Side-chain swaps in a nanobody against a bacterial STAS domain

Target, a bacterial STAS domain-containing protein: MSQFKFMSYERQGDGLCLRFKNLRPSELEIQDSFQEIKKIIADEKANKVALSLGPNMECMYSVFLGKIISLQRQLNDLGGKLAVCHVSPQVKSIFAACKLDDRFCFTEDFPSALLALNK

Starting nanobody: QVQLVESGGGSVQPGGSLRLSCVVSGYTDSVLYNGWFRQVPGKGLEWVSGIRRYTGKTYYADSVKGRFTISQDNAKNTVYLQMNSLKPEDTAMYYCAALSFYEETEEVEFYWGKGTQVTVSS

The predicted pose of the binder on its target:
Amino acid sequence: MSQFKFMSYERQGDGLCLRFKNLRPSELEIQDSFQEIKKIIADEKANKVALSLGPNMECMYSVFLGKIISLQRQLNDLGGKLAVCHVSPQVKSIFAACKLDDRFCFTEDFPSALLALNK
Amino acid sequence: QVQLVESGGGSVQPGGSLRLSCVVSGYTDSVLYNGWFRQVPGKGLEWVSGIRRYTGKTYYADSVKGRFTISQDNAKNTVYLQMNSLKPEDTAMYYCAALSFYEETEEVEFYWGKGTQVTVSS
């Protein structure tokens, strides 16, 4: 049985779908969540990842945005791809301001994310 | 280094208007975005509005669209939030924020003011 406290996941073909169990995490919980994501990716030997930020996940911490950026880099370095779904207007506005919106694959939901990961 | 000071809060009746100001000192070229957030006691921090510093493009939460307007005066290093048609549910502590992005290290950093109270009651 998985003992991941902060993340749930499911394999769908070559894709790895990830969800946060707590949509209102503290800053420390965000850090721990991304440590879990790293381990899940390694355990599953995955390089195509769909990450859900929903519904209405509150993104109030700079560490959260930095971890998403770092995850993208990690997956690209492995020859893989990140798709991010269920993205709030807040998250979209911040990524656009940082000129990062064209570096990320944003989709509506997991089915769209899985299709995007296979292109 | 980046410091933000909000002002303009107060008490108004429903349907009233207030204009919040946020004076920013210590701007660097890495500050790309300013925003307004609010917090009701016992609840989490809620994003209200944002503005891209260099393009002026604005963004709003659905709960405030059509009633609130964010703007900036870069000559005065000041960000504004015009709040019209205020409702009791707009009662909150309002915080101004600045966001830096450091492309070389890919670091994101938020800077926060101390807040200004808005109270809407009949």

The site was a largely helical surface combining hydrophobic residues, such as the target's Met60, Leu65, Ile69, Ile94 and Ala97, with polar and charged ones. The nanobody met it with all three CDR loops and with framework residues Phe37, Leu45 and Trp47. Numbering runs sequentially along each chain rather than following an antibody scheme, and residues are the nanobody's unless called the target's.

All structures and binding changes here were computed predictions, not measurements. Each mutant was built on the best design so far and compared with it.

1. L32F+R52M+V108I was expected to hurt binding badly. Leu32 (CDR1) and Arg52 (CDR2) had rested against target Ala97, Arg52 also hydrogen-bonding to the backbone of target Ala96, while Val108 (CDR3) met target Ser62 and Leu65. The mutant could not be placed reliably, leaving the cause unclear.

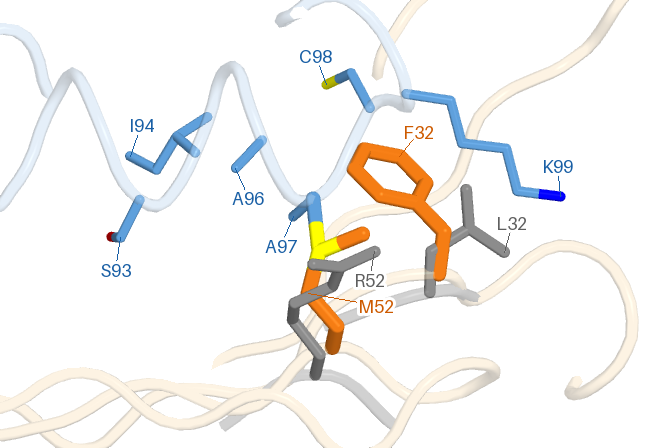
R52M and L32F near target Ala96, Ala97 and Cys98, with old side chains gray, new ones orange and target residues blue. Throughout, dashed lines are the polar contacts of just the one model drawn; the text follows the consensus of the predictions, so the two can differ.

2. With F110L, predicted affinity fell sharply. Phe110 in CDR3 had only grazed target Tyr61, Ser62, Leu65 and Ile94, yet leucine left no dependable model of the complex. The ring may have supported the loop or filled space in a way those light contacts understated.

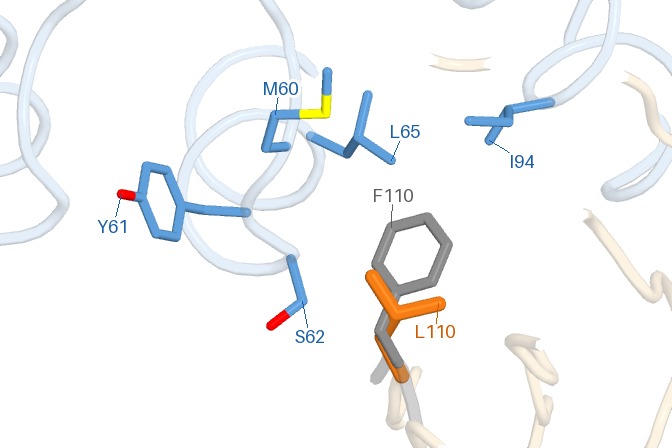
F110L, laid onto the earlier pose, beside target Tyr61, Ser62 and Leu65.

3. L32V+V108R+F110G was expected to be a much weaker binder, and its position on the target was uncertain. It shortened Leu32, put a charge where Val108 had met the greasy target Leu65, and removed the Phe110 ring. Any of these could have contributed.

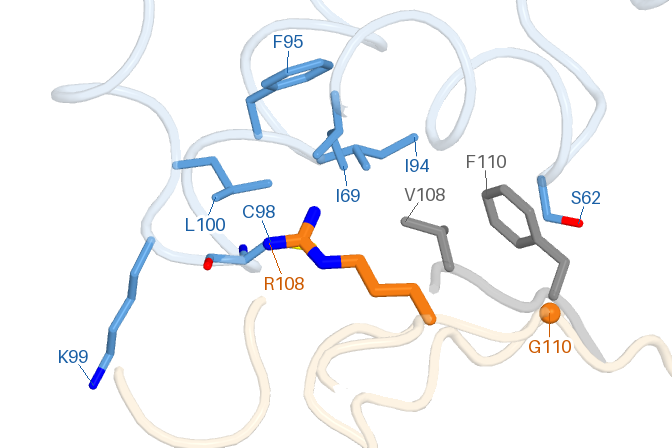
V108R and F110G, laid onto the earlier pose, near target Ser62, Ile69 and Ile94.

4. Y59R+L99V+E106P was predicted to destabilize the complex severely. Tyr59 (CDR2) had lain against target Ser93, Leu99 (CDR3) against target Ile94, and Glu106 (CDR3) had formed salt bridges with target Arg73 and Arg103. Proline cannot make such bridges, but no trustworthy pose emerged to apportion blame.

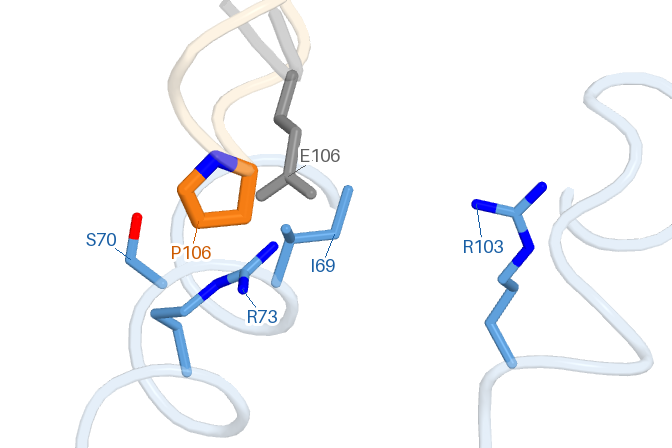
E106P with target Ile69, Arg73 and Arg103.

5. R52A was expected to help. Alanine gave up the hydrogen bond and packing with target Ala96 but still touched target Ala97. A long, charged side chain may have cost more against this flat, alanine-rich patch than its hydrogen bond repaid. This became the best design so far.

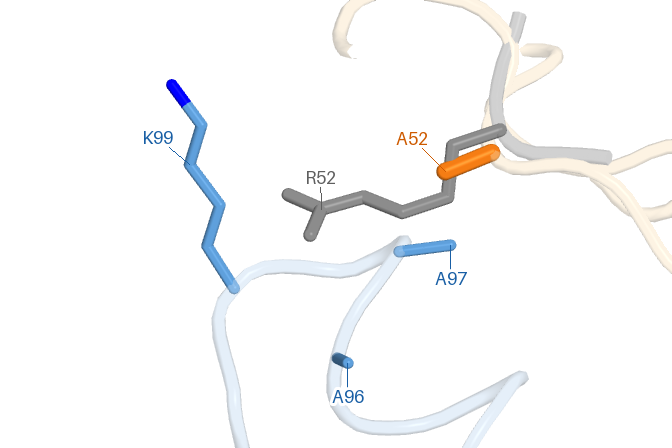
R52A beside target Ala96, Ala97 and Lys99.

6. Predicted binding was far weaker with Y59R alone. Tyrosine had packed against target Ser93, whereas arginine yielded no convincing arrangement. One possible reason was the new positive charge in the neighborhood of target Lys92.

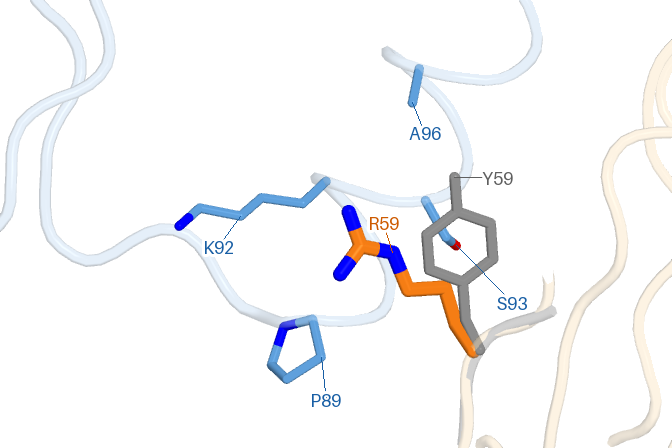
Y59R, laid onto the earlier pose, near target Pro89, Lys92 and Ser93.

7. L99F+V108I+F110M was expected to be a weaker binder. Phe99 still met target Ile94, Ile108 traded target Ser62 for Ile69, and Met110 added target Met60 to the position's contacts. Meanwhile Glu106 lost its packing on target Ile69. New hydrophobic contacts had not guaranteed a better fit.

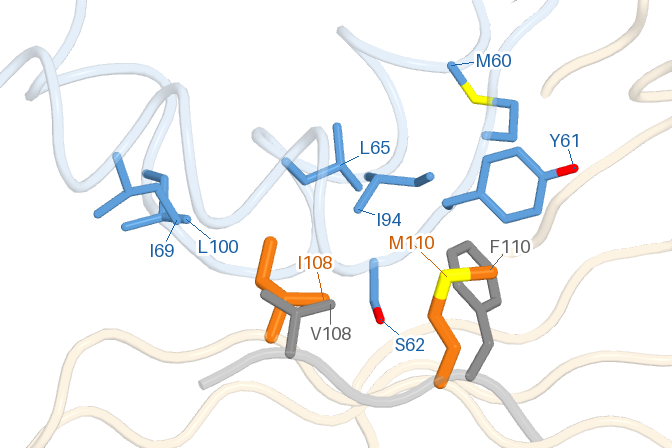
F110M and V108I among target Met60, Tyr61, Ser62, Leu65 and Ile69.

8. Predicted affinity fell with E109K. Both glutamate and lysine at this CDR3 position merely brushed target Ser62, so the contacts did not explain the loss. Reversing the charge may have disturbed the loop or its longer-range attraction to the target.

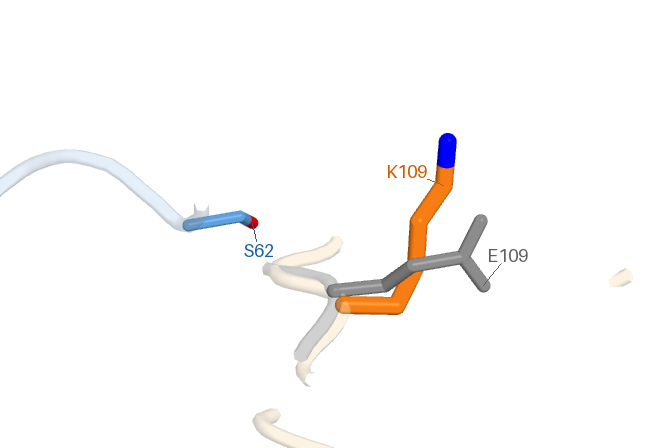
E109K next to target Ser62.

9. E106D was predicted to stabilize the complex. In the best design so far, Glu106 had bridged only to target Arg73. Aspartate also engaged target Arg103 while still packing on target Ile69, suggesting that the shorter acid sat better between the arginines. The swap was kept.

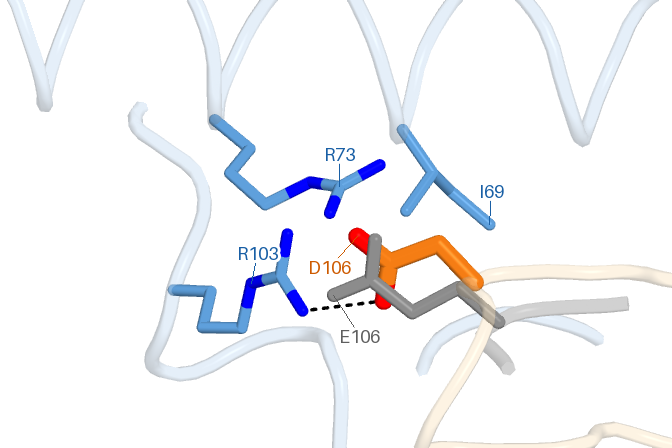
E106D with target Ile69, Arg73 and Arg103.

10. Y33H+T105H+D106I was expected to hurt. His33 in CDR1 preserved the tyrosine's hydrogen bond to target Ser93 and its packing, and position 105 in CDR3 made no lasting contact either way. Ile106 lay along the target's helix from Gly66 to Arg73 but forfeited the salt bridges. That was a plausible cause, even though Glu103 picked up a bridge to target Arg73.

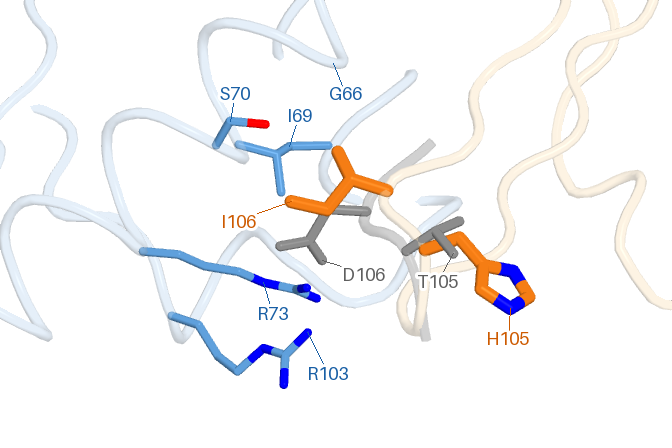
D106I and T105H near target Ile69, Ser70, Arg73 and Arg103.

11. V108I alone left predicted binding essentially unchanged. Valine had touched target Leu65, and the larger isoleucine also reached target Ser62 and Ile69. The position apparently had room for either branched hydrophobe, and valine stayed.

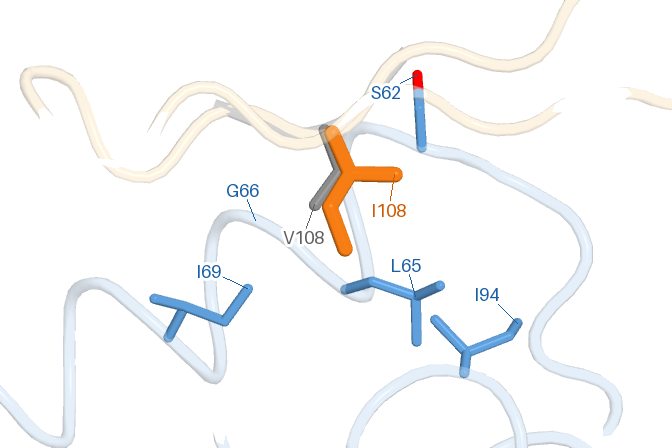
V108I against target Ser62, Leu65 and Ile69.

12. T55Y was expected to be a far weaker binder. Thr55 in CDR2 had made no consistent contact, and tyrosine only skimmed target Ala96 and Ala97. So faint a touch did not account for so large a loss.

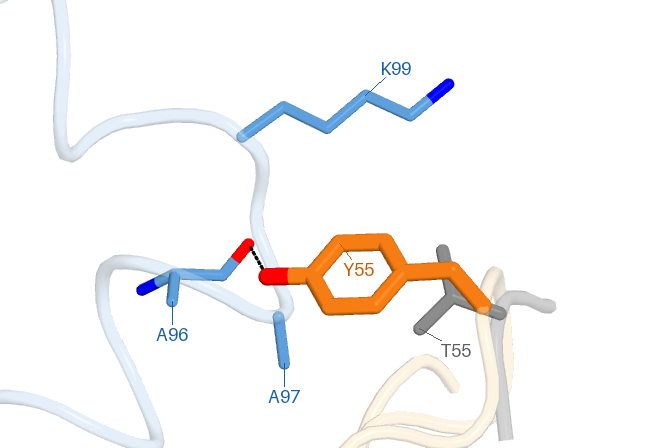
T55Y near target Ala96, Ala97 and Lys99.

13. Predicted affinity dropped steeply with T55H+L99V+F101S. His55 stayed clear of the target, and Val99 still met target Ile94. Phe101 in CDR3 had covered target Ile69, Cys98 and Leu100, contacts that serine abandoned, and Asp106 lost hold of target Ile69 and Arg103. Uncovering the hydrophobic patch was a likely contributor, though it was not tested alone.

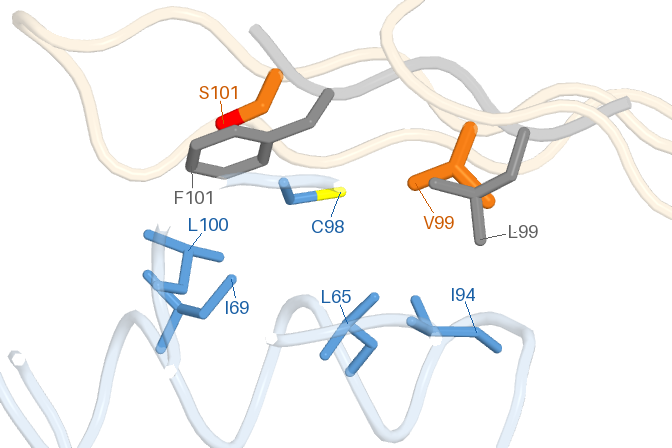
L99V and F101S facing target Ile69, Ile94, Cys98 and Leu100.

14. Y33R+A52L+Y59N was predicted to destabilize the complex greatly. Tyr33 had hydrogen-bonded to target Ser93 and lain across target Ile94 and Ala97, with Ala52 and Tyr59 against the same helix. Added charge and bulk may have spoiled that fit, but the prediction settled on no reliable pose.

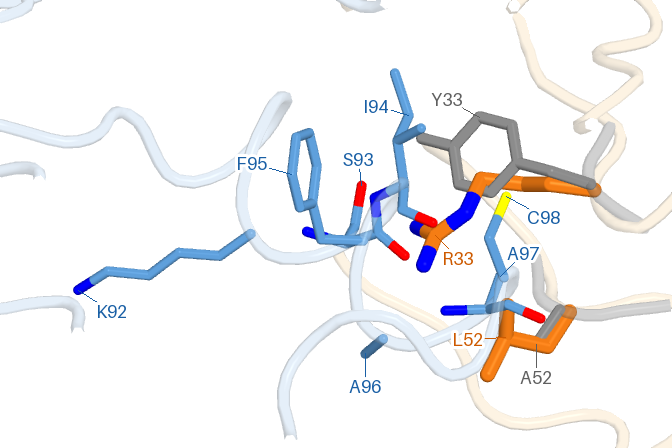
Y33R and A52L, laid onto the earlier pose, along target Ser93, Ile94 and Ala97.

15. Y59G+L99S+E109K was expected to hurt severely, and no credible placement was found. It removed the side chain that had met target Ser93, put a small polar residue opposite target Ile94, and repeated the charge reversal that had been unfavorable alone.

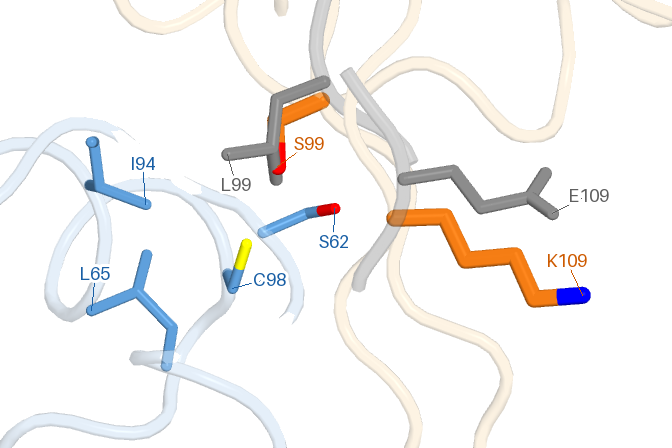
L99S and E109K near target Ser62, Leu65 and Ile94.

16. Predicted binding was stronger with L32K+S100T+F101Y. Leu32 had by then been touching target Cys98, and lysine reached both that residue and target Ala97, presumably with its hydrocarbon stem. Tyr101 kept a ring on target Cys98 and Leu100 but left target Ile69, while position 100 in CDR3 remained without a regular partner. No single swap could be credited, and all three were carried forward.

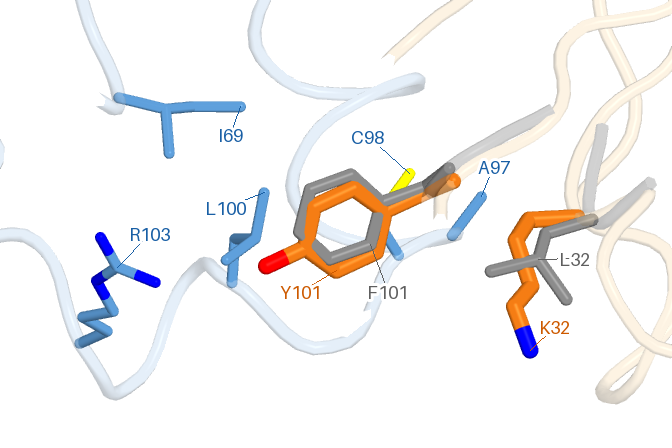
F101Y and L32K around target Ala97, Cys98 and Leu100.

17. Predicted affinity rose with N34H+Y59V+V108I. Val59 held on to target Ser93 and gained target Pro89, as Trp47 shifted from that proline to target Glu58. Ile108 exchanged target Ser62 for Ile69, and position 34 in CDR1 had no stable contact before or after. Since V108I alone had been neutral earlier, the other swaps or the combination probably supplied the gain. This became the best design so far.

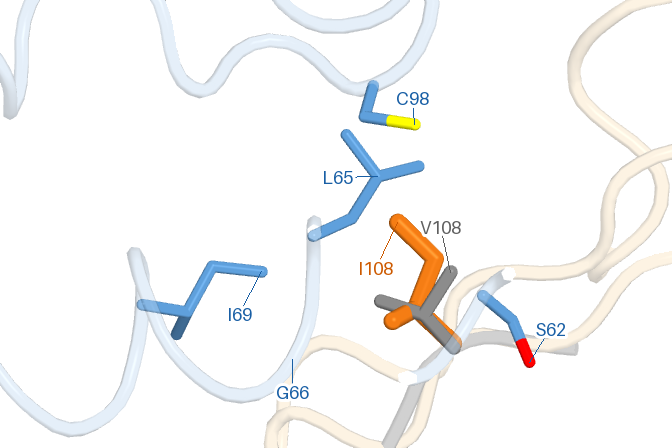
V108I beside target Ser62, Leu65 and Ile69.

18. Y101L+E109D+F110I was expected to be a much weaker binder. Leu101 retained target Leu100 but lost target Cys98, and Asp109 no longer brushed target Ser62. Phe110 had spanned target Cys59 through Ser62, of which isoleucine reached only the serine, and Trp47 lost target Glu58. The smaller aliphatic side chains seemed unable to cover what the rings had.

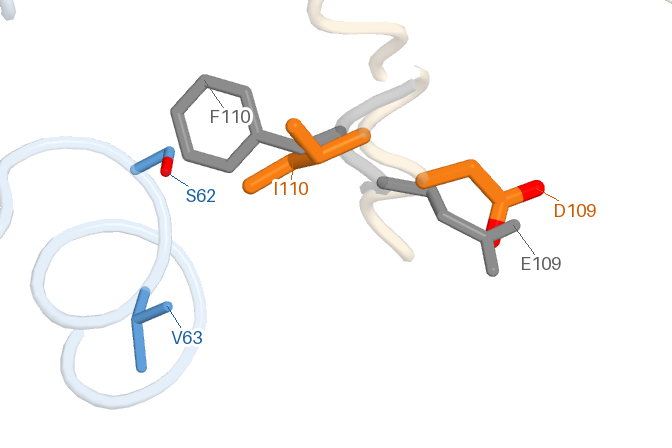
F110I and E109D near target Ser62 and Val63, with the old binder laid onto the new pose.

The overall best was mutant 17, carrying L32K+N34H+R52A+Y59V+S100T+F101Y+E106D+V108I. It had a confidently modelled interface and was expected to be a far stronger binder than the start.

Final nanobody: QVQLVESGGGSVQPGGSLRLSCVVSGYTDSVKYHGWFRQVPGKGLEWVSGIARYTGKTVYADSVKGRFTISQDNAKNTVYLQMNSLKPEDTAMYYCAALTYYEETDEIEFYWGKGTQVTVSS

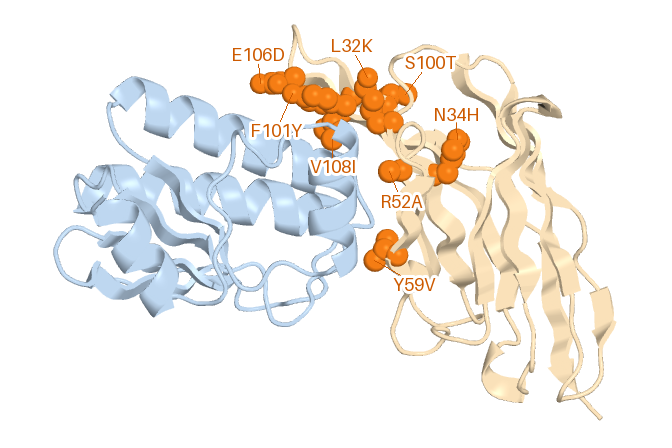
The final complex, with the target pale blue, the nanobody pale orange and side chains that differ from the start as orange spheres.

Against this target, the predictions favored aromatic rings in CDR3: phenylalanine at 110 over the target's Cys59 to Ser62 stretch, and tyrosine or phenylalanine at 101 on target Cys98 and Leu100. They also favored aspartate at 106 between target Arg73 and Arg103, with valine or isoleucine at 108 on target Leu65. Along the target's Pro89 to Cys98 helix, the preferred set was Tyr33 bonded to target Ser93, a small residue at 52, Val59 and Lys32, the last two supported only in combinations. Framework Phe37 and Leu45 on target Met60, and Trp47 on target Glu58 and Gln90, completed the interface but were never varied.

The predictions argued against leucine at 110, arginine at 52 or 59, lysine at 109 and tyrosine at 55. On evidence from combined swaps, they also discouraged losing the ring at 101 or the acid at 106, and replacing Leu99.